The surface this antibody Fv covers is mostly helical, with an acidic loop and a mixture of small hydrophobic and charged side chains. It belongs to the cell division protein FtsK from Pseudonocardiaceae, and the sequence may represent just one domain. Nothing here has been measured: the structures and the effects on binding are all predictions.

Target: MDDVEGSTLLADIASIFGADEDKLWSETVVSRLAELRPSVYGPWAEQESKAMAAQLAATLKPYGVRTGQVWGTDSATGKGANRRGITRDDITGAITDGD

Starting design: VH: EVQLQQSGPELVQPGASVKISCKTSGYTFTKLEMHWVKQSHGKSLEWIGGIFPGEGNASYKQSFKDKATLTVDKSSSTAYMELNSLTSEDSAVYYCATGLFLYWGQGTLVTVSA VL: DILLTQSPAILSVSPGERVSFSCRASQSVAYLLHWFQQRINGSPRLLIEYASRLQSGIPSRFSGSGSGTDFTLTINSVESEDIADYYCQQVLSSPLTFGSGTKLEIK

Co-folded model of the target and the binder:
Amino acid sequence: MDDVEGSTLLADIASIFGADEDKLWSETVVSRLAELRPSVYGPWAEQESKAMAAQLAATLKPYGVRTGQVWGTDSATGKGANRRGITRDDITGAITDGD
Amino acid sequence: EVQLQQSGPELVQPGASVKISCKTSGYTFTKLEMHWVKQSHGKSLEWIGGIFPGEGNASYKQSFKDKATLTVDKSSSTAYMELNSLTSEDSAVYYCATGLFLYWGQGTLVTVSA
Amino acid sequence: DILLTQSPAILSVSPGERVSFSCRASQSVAYLLHWFQQRINGSPRLLIEYASRLQSGIPSRFSGSGSGTDFTLTINSVESEDIADYYCQQVLSSPLTFGSGTKLEIK
């Protein structure tokens, strides 16, 4: 079971944003990644939400992508919340910058 | 094994509507975006739009916003695309695709006859 | 919308030859470009993701290269089963767009 390459990681994250989605909670990102590539991202989704966010933040740090506060609505409860998340623009910026 | 099984061919009159289904199995339906793609005879592929079944949010290419409506039924793991006000220019094969276009349905031929 | 232009429209080669398909984007798509094969009466089949990543189960004779605006799909020794249409697709920005296609014929 191989670790994901950084260029593949950034592209996978960009891919799991819906066209109308500008920002996502880290837990949503991890959940969608785990379904996209279970052998690579599945273990990430076996953690609690705080640990998922920490995993994603640590993995993105080398690429200059920082997590931040993202307002969203919890689909299970219908209530709004601020949680750690990322924006599409930060991901696509990291992809196009190529650093 | 991931499978996307589309509904069968449609022969319809101009002005009618058609609703194409895409029944899925082998993955968690609510967690992957479902895309719809048009292919007219002898022409390239054209992205119509996509929907995340869990959230229900859909997005469309601008030219399809008044033509196509994407919906899902989570209980049956089935995605739908409705095409309205059909004209001969809507005659095409329509595909559903998911897993970042790794998995495709077999296609549904829509023929709009005069 | 990002236009993808594939050239030539038709490639005609002999078995065993090396063939290259060109895809040119109207603006940079970085490496977010995919390649598909579509055989007659078949659905598109993903060959290459992210410009150069060969999909599991695809023969190693297929490879992809390029970034930005210029991309190439290569078959290093064409076999008869490779008769198909080939499409590129960008997935960087909405709307997602496909190239015009290149038909591969075997002499």

Binder residues carry HC or LC for the heavy or light chain, and residues without a prefix belong to the target. Numbering runs sequentially along each chain.

The first variant combines HC G99S, HC L100N and LC E49P, and its predicted affinity is far lower than that of the start. HC Leu100 had rested against Ser15, HC Gly99 had grazed Leu36, and LC Glu49, a framework residue, had formed a salt bridge with Arg37. Proline cannot keep that bridge, but with no reliable model of the complex, the blame cannot be divided.

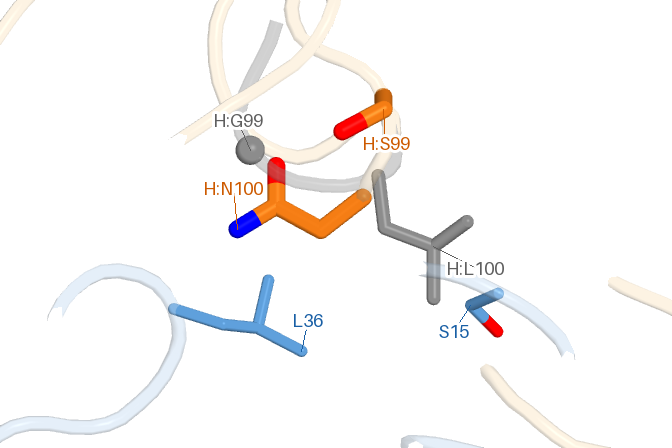
HC L100N and G99S are laid onto the earlier pose near Ser15 and Leu36, with old side chains gray, new ones orange and target residues blue. Only one of the repeated predictions is pictured each time, with dashes for its possible hydrogen bonds; the description keeps to bonds found in a majority of the models.

HC G99D alone also makes predicted binding far weaker. The glycine in CDR-H3 only brushes Leu36, and the aspartate version cannot be placed with confidence. A carboxylate beside a leucine probably pays for shedding its water without finding a partner.

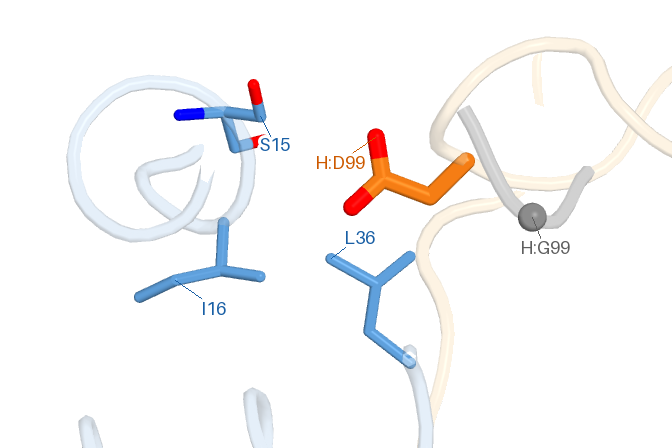
HC G99D is overlaid on the earlier pose beside Ser15, Ile16 and Leu36.

With LC Y31K, Y50F and R53L, the Fv is expected to be a much weaker binder. All three original side chains make hydrogen bonds: LC Tyr31 to the Ser7 backbone, LC Tyr50 to Asp12 and Ser15, and LC Arg53 to Thr8. No dependable pose remains, plausibly because the hold on this N-terminal helix loosens in several places at once.

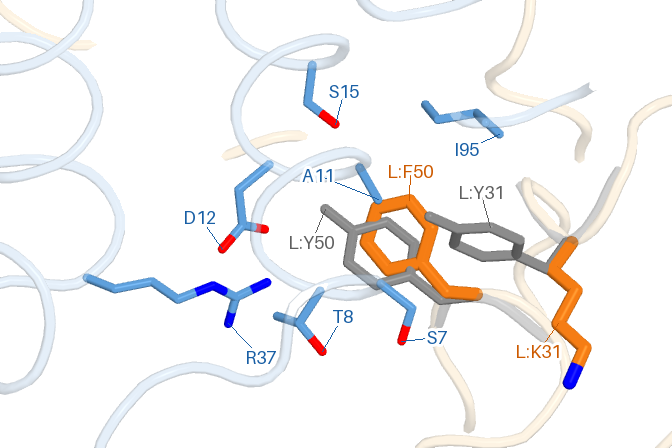
LC Y50F and Y31K are superimposed on the earlier pose with Ser7, Ala11, Asp12, Ser15 and Ile95.

HC T28L, F52Y and G99V together give a far lower predicted affinity. Leucine lacks the hydroxyl that HC Thr28 offered Glu35, and tyrosine adds one to the ring lying against Gly18 and Arg32. Valine brings bulk next to Leu36. Any of these could matter, and the new arrangement is too uncertain to tell.

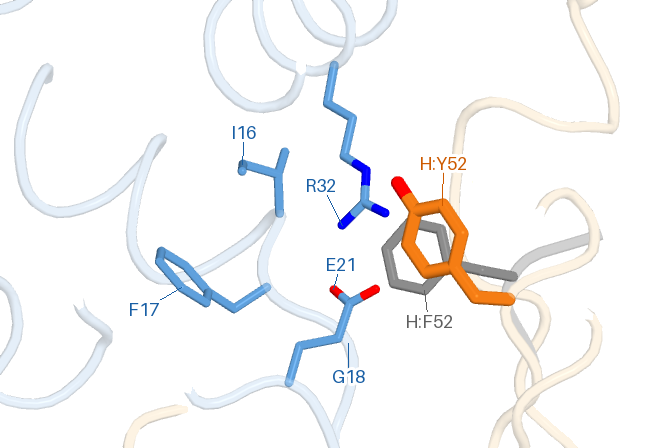
HC F52Y is shown among Ile16, Phe17, Gly18, Glu21 and Arg32.

Next come LC A30L, E49Q and S94F, for which predicted binding is much weaker. Two small residues, one against Thr96 and one just reaching Ala19, become bulky, while glutamine removes the charge that paired with Arg37. Crowding and the lost salt bridge are both candidates, though there is no trustworthy structure to check them against.

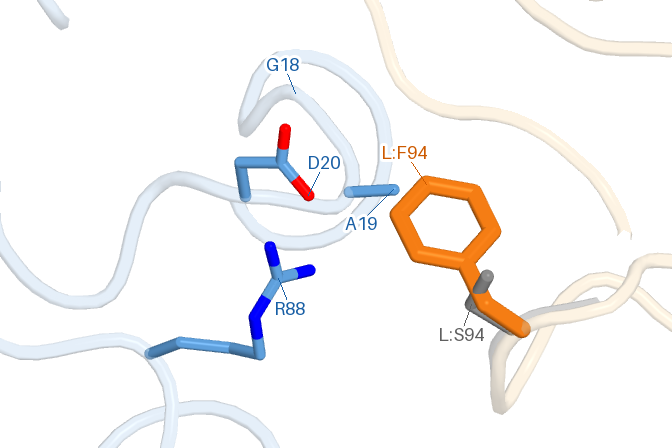
LC S94F is placed on the earlier pose near Gly18, Ala19, Asp20 and Arg88.

LC S94N leaves predicted affinity about the same. Asparagine in CDR-L3 skims Ala19 just as serine did, so a modest polar residue seems tolerated. Elsewhere HC Phe52 picks up Ile16, while HC Asn57 loses its hydrogen bond to Glu21 and LC Leu92 leaves Thr92. The starting design remains the running best.

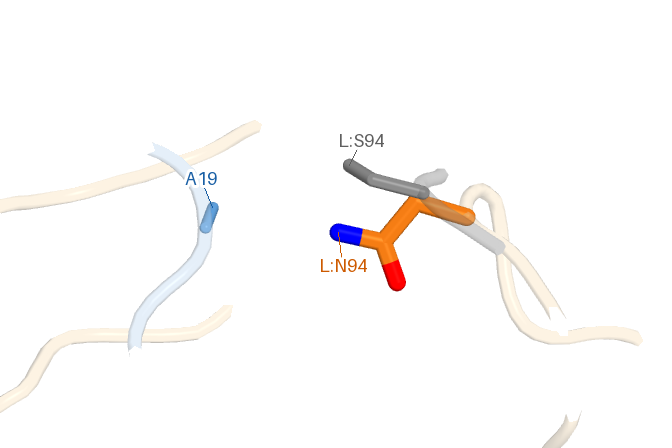
LC S94N appears next to Ala19.

The variant carrying HC T28S, HC L32P and LC Y31I is expected to be a far weaker binder. HC Thr28 had engaged Glu35, and HC Leu32 had covered Glu35 and Leu36. LC Tyr31 had spanned Ser7, Ala11 and Ile95, and isoleucine has neither its reach nor its hydroxyl. That is a plausible cause, but the pose is unresolved and no mutation is isolated.

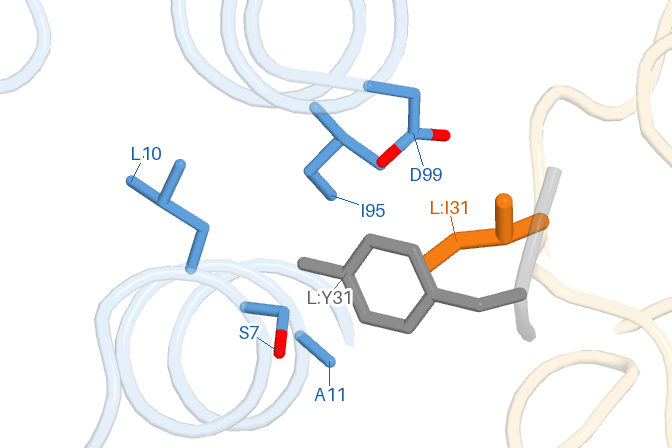
LC Y31I is drawn with Ser7, Leu10, Ala11 and Ile95.

For LC Y31G, L32I and E49Q, predicted affinity is again much lower. Glycine removes the ring altogether, isoleucine reshapes the neighbour that shares Ala11 and Ile95, and Arg37 loses its charged partner. The complex cannot be modelled confidently, so damage to this hydrophobic patch remains an inference.

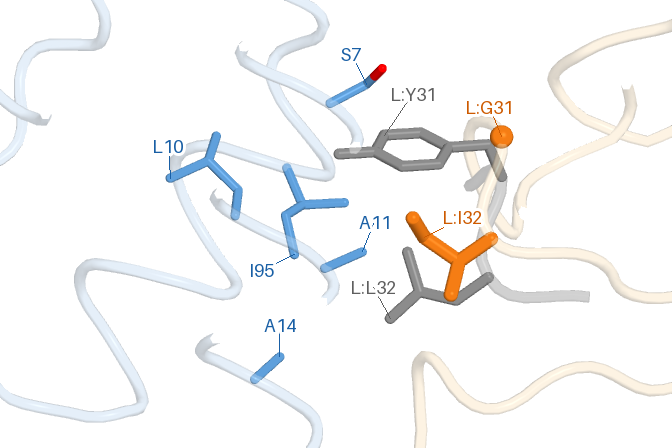
LC Y31G and L32I face Ser7, Leu10, Ala11, Ala14 and Ile95.

HC K31P, on its own, makes predicted binding stronger. The lysine in CDR-H1 had hydrogen-bonded to Ser31 and leaned on Glu35. Proline gives up the bond but lies against both Arg32 and Glu35, and HC Leu32 now reaches Arg32 too. The compact ring probably suits the aliphatic stems of these charged residues and may steady the loop. This becomes the running best.

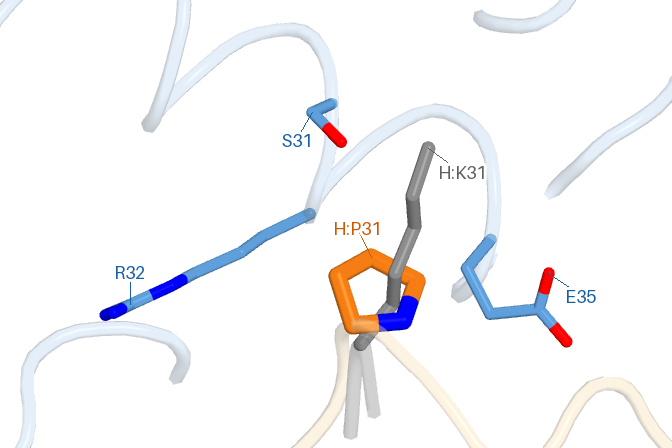
HC K31P sits beside Ser31, Arg32 and Glu35.

On that background, HC T28F, HC L32E and LC Y50K yield a far lower predicted affinity. HC Thr28 had touched Glu35, and LC Tyr50 had lain across Thr8, Ala11 and Asp12. No credible pose emerges, but losing that ring could be costly, as could swapping HC Leu32 for an acid right beside Glu35.

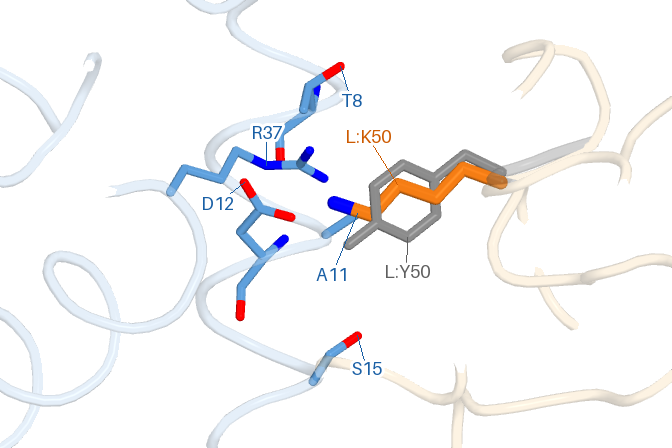
LC Y50K is set onto the earlier pose with Thr8, Ala11, Asp12, Ser15 and Arg37.

With only LC Y50R added, the Fv is expected to be a much weaker binder than the running best. Arginine keeps the Ala11 contact and forms a salt bridge with Asp12. However, it gives up tyrosine's packing against Thr8 and Asp12 and the hydrogen bond to the Asp12 backbone, and it brings positive charge close to Arg37. Farther away, HC Trp47 and HC Ser59 gain contacts with Ala19, while HC Thr28 and LC Ala30 lose their packing. The salt bridge apparently cannot repay the lost fit and the nearby repulsion.

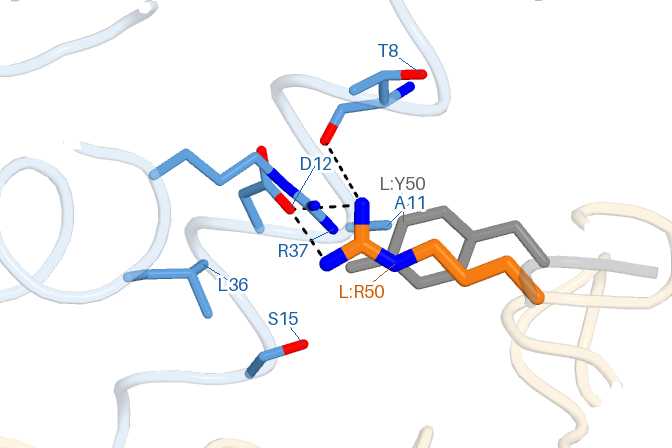
LC Y50R is shown with Thr8, Ala11, Asp12 and Arg37.

Combining HC L32Y, LC Y50I and LC S94L makes predicted binding far weaker. Larger residues replace the leucine over Arg32, Glu35 and Leu36 and the serine against Ala19, while isoleucine cannot reproduce the tyrosine's hydrogen bonds to Asp12. The geometry is uncertain, although the previous variant makes LC Tyr50 a reasonable suspect.

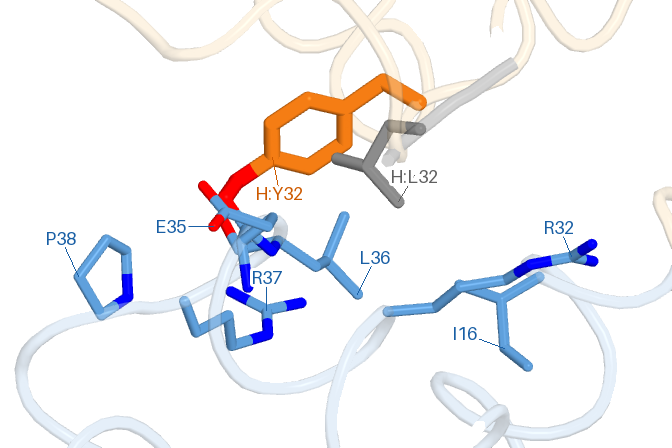
HC L32Y is seen among Ile16, Arg32, Glu35 and Leu36.

With HC T30N, P31I and G99R, predicted affinity is higher, giving a new running best. HC Asn30 makes no steady contact where threonine had grazed Glu35, and HC Ile31 keeps proline's contacts with Arg32 and Glu35. HC Arg99 lies along Leu36 and hydrogen-bonds to its backbone, which glycine did not do. The credit cannot be assigned, but size alone evidently does not explain the earlier aspartate result: charge and flexibility probably matter.

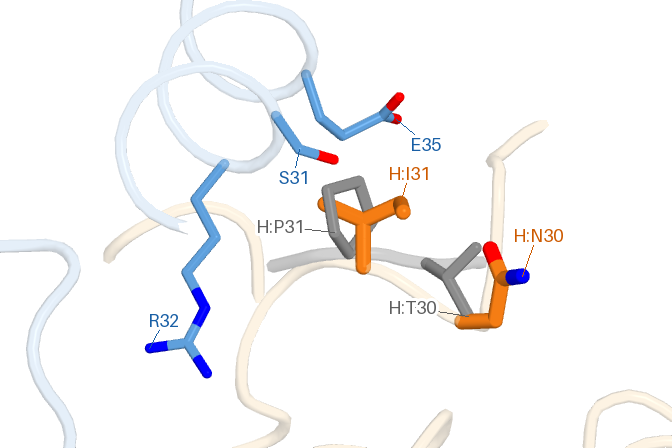
HC P31I and T30N are drawn beside Ser31, Arg32 and Glu35.

The next variant adds HC L32P and G54K and restores glycine with HC R99G; predicted binding is stronger still, and it becomes the running best. HC Pro32 keeps Glu35 and Leu36 but releases Arg32, and HC Lys54 hydrogen-bonds to Ser31 where glycine had no steady contact. The arginine's bond to Leu36 goes, as do the contacts of HC Ile31. In exchange, HC Tyr27 bonds to the Glu35 backbone, HC Phe29 meets Pro38 and HC Asn30 rests on Glu35, suggesting that CDR-H1 has reseated itself. HC L32P also appeared in an earlier variant with far lower predicted affinity, so its companions or its background presumably make the difference.

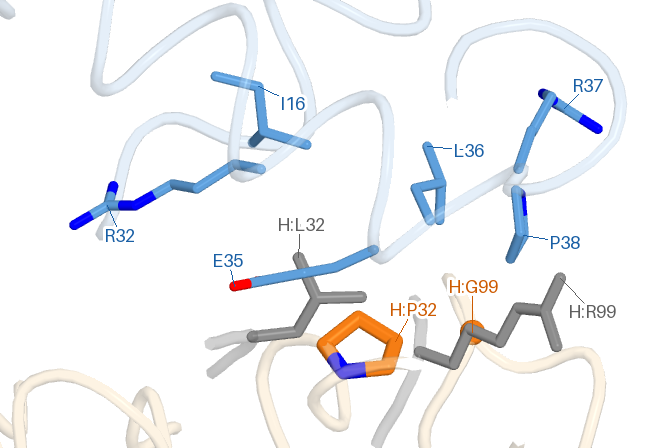
HC L32P and R99G appear with Arg32, Glu35, Leu36 and Pro38.

After the single mutation HC E55L, predicted affinity is far lower. This CDR-H2 glutamate had formed a salt bridge with Arg32 and touched Ser75, and with leucine there is no convincing pose. The likeliest reading is that Arg32 needs a counter-charge here, which a hydrocarbon side chain cannot supply.

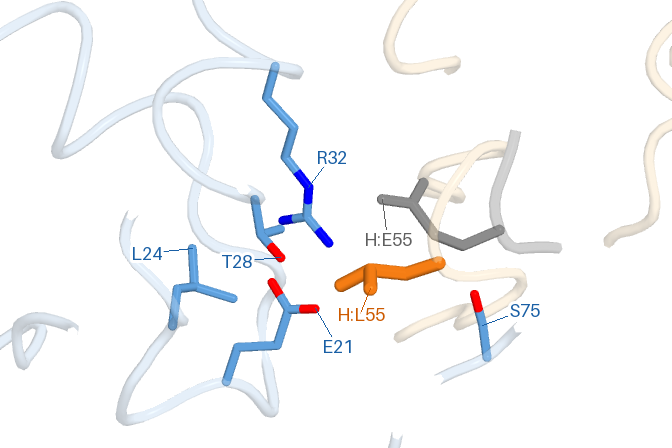
HC E55L is shown near Glu21, Leu24, Thr28, Arg32 and Ser75.

A variant with HC E33D, HC F52W and LC Y31T is expected to be a much weaker binder. HC Asp33 grazes Leu36 where glutamate had skimmed Ser15, Phe17 and Gly18. HC Trp52 keeps Arg32 and trades Gly18 for packing and a backbone hydrogen bond at Ile16. LC Thr31 holds none of tyrosine's contacts with Ser7, Ala11 and Ile95. HC Tyr27 also loses Glu35 and HC Pro32 loses Leu36, and these losses seem to outweigh new packing by HC Lys54 and HC Ser59.

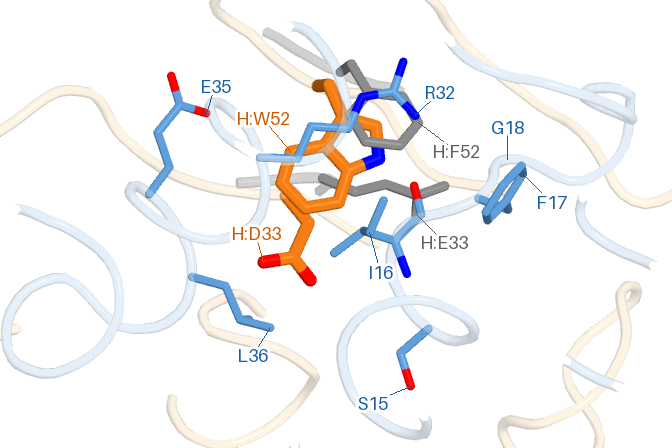
HC F52W and E33D are drawn with Ser15, Ile16, Phe17, Gly18, Arg32 and Leu36.

The best design overall carries HC T30N, K31I, L32P and G54K, with the LC unchanged. Its predicted affinity is far higher than that of the start, and its interface is modelled with confidence.

Final design: VH: EVQLQQSGPELVQPGASVKISCKTSGYTFNIPEMHWVKQSHGKSLEWIGGIFPKEGNASYKQSFKDKATLTVDKSSSTAYMELNSLTSEDSAVYYCATGLFLYWGQGTLVTVSA VL: DILLTQSPAILSVSPGERVSFSCRASQSVAYLLHWFQQRINGSPRLLIEYASRLQSGIPSRFSGSGSGTDFTLTINSVESEDIADYYCQQVLSSPLTFGSGTKLEIK

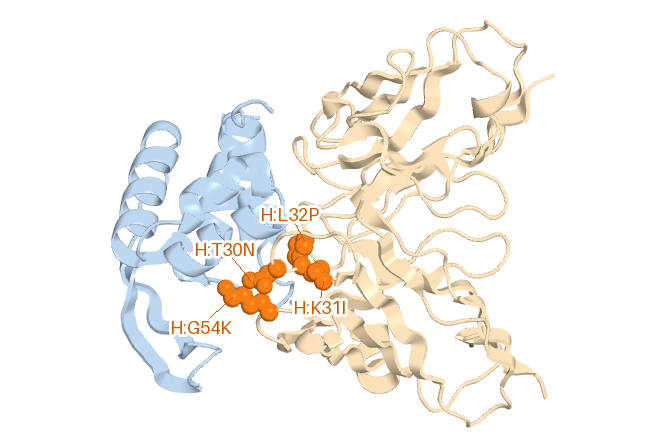
The whole final complex is shown with the target pale blue, the binder pale orange and side chains that differ from the start as orange spheres.

On the target's N-terminal helix, the predictions favor aromatic residues that can also hydrogen-bond: LC Tyr50 at Asp12, and LC Tyr31 at Ser7, with LC Leu32 helping to cover Ala11 and Ile95. They also favor an acid opposite each of two arginines, HC Glu55 at Arg32 and LC Glu49 at Arg37. Single mutations support LC Tyr50 and HC Glu55, whereas the evidence for the others comes from combinations.

The room for predicted improvement lies along Ser31 to Pro38. This stretch suits a CDR-H1 with proline or aliphatic residues at HC positions 31 and 32, settled closely against Glu35 and Leu36, and in the best design a lysine at HC position 54 reaches Ser31. The predictions argue against aspartate at HC position 99, where glycine and arginine are both accommodated, against positive charge at LC position 50, and against giving up either LC tyrosine or either salt bridge.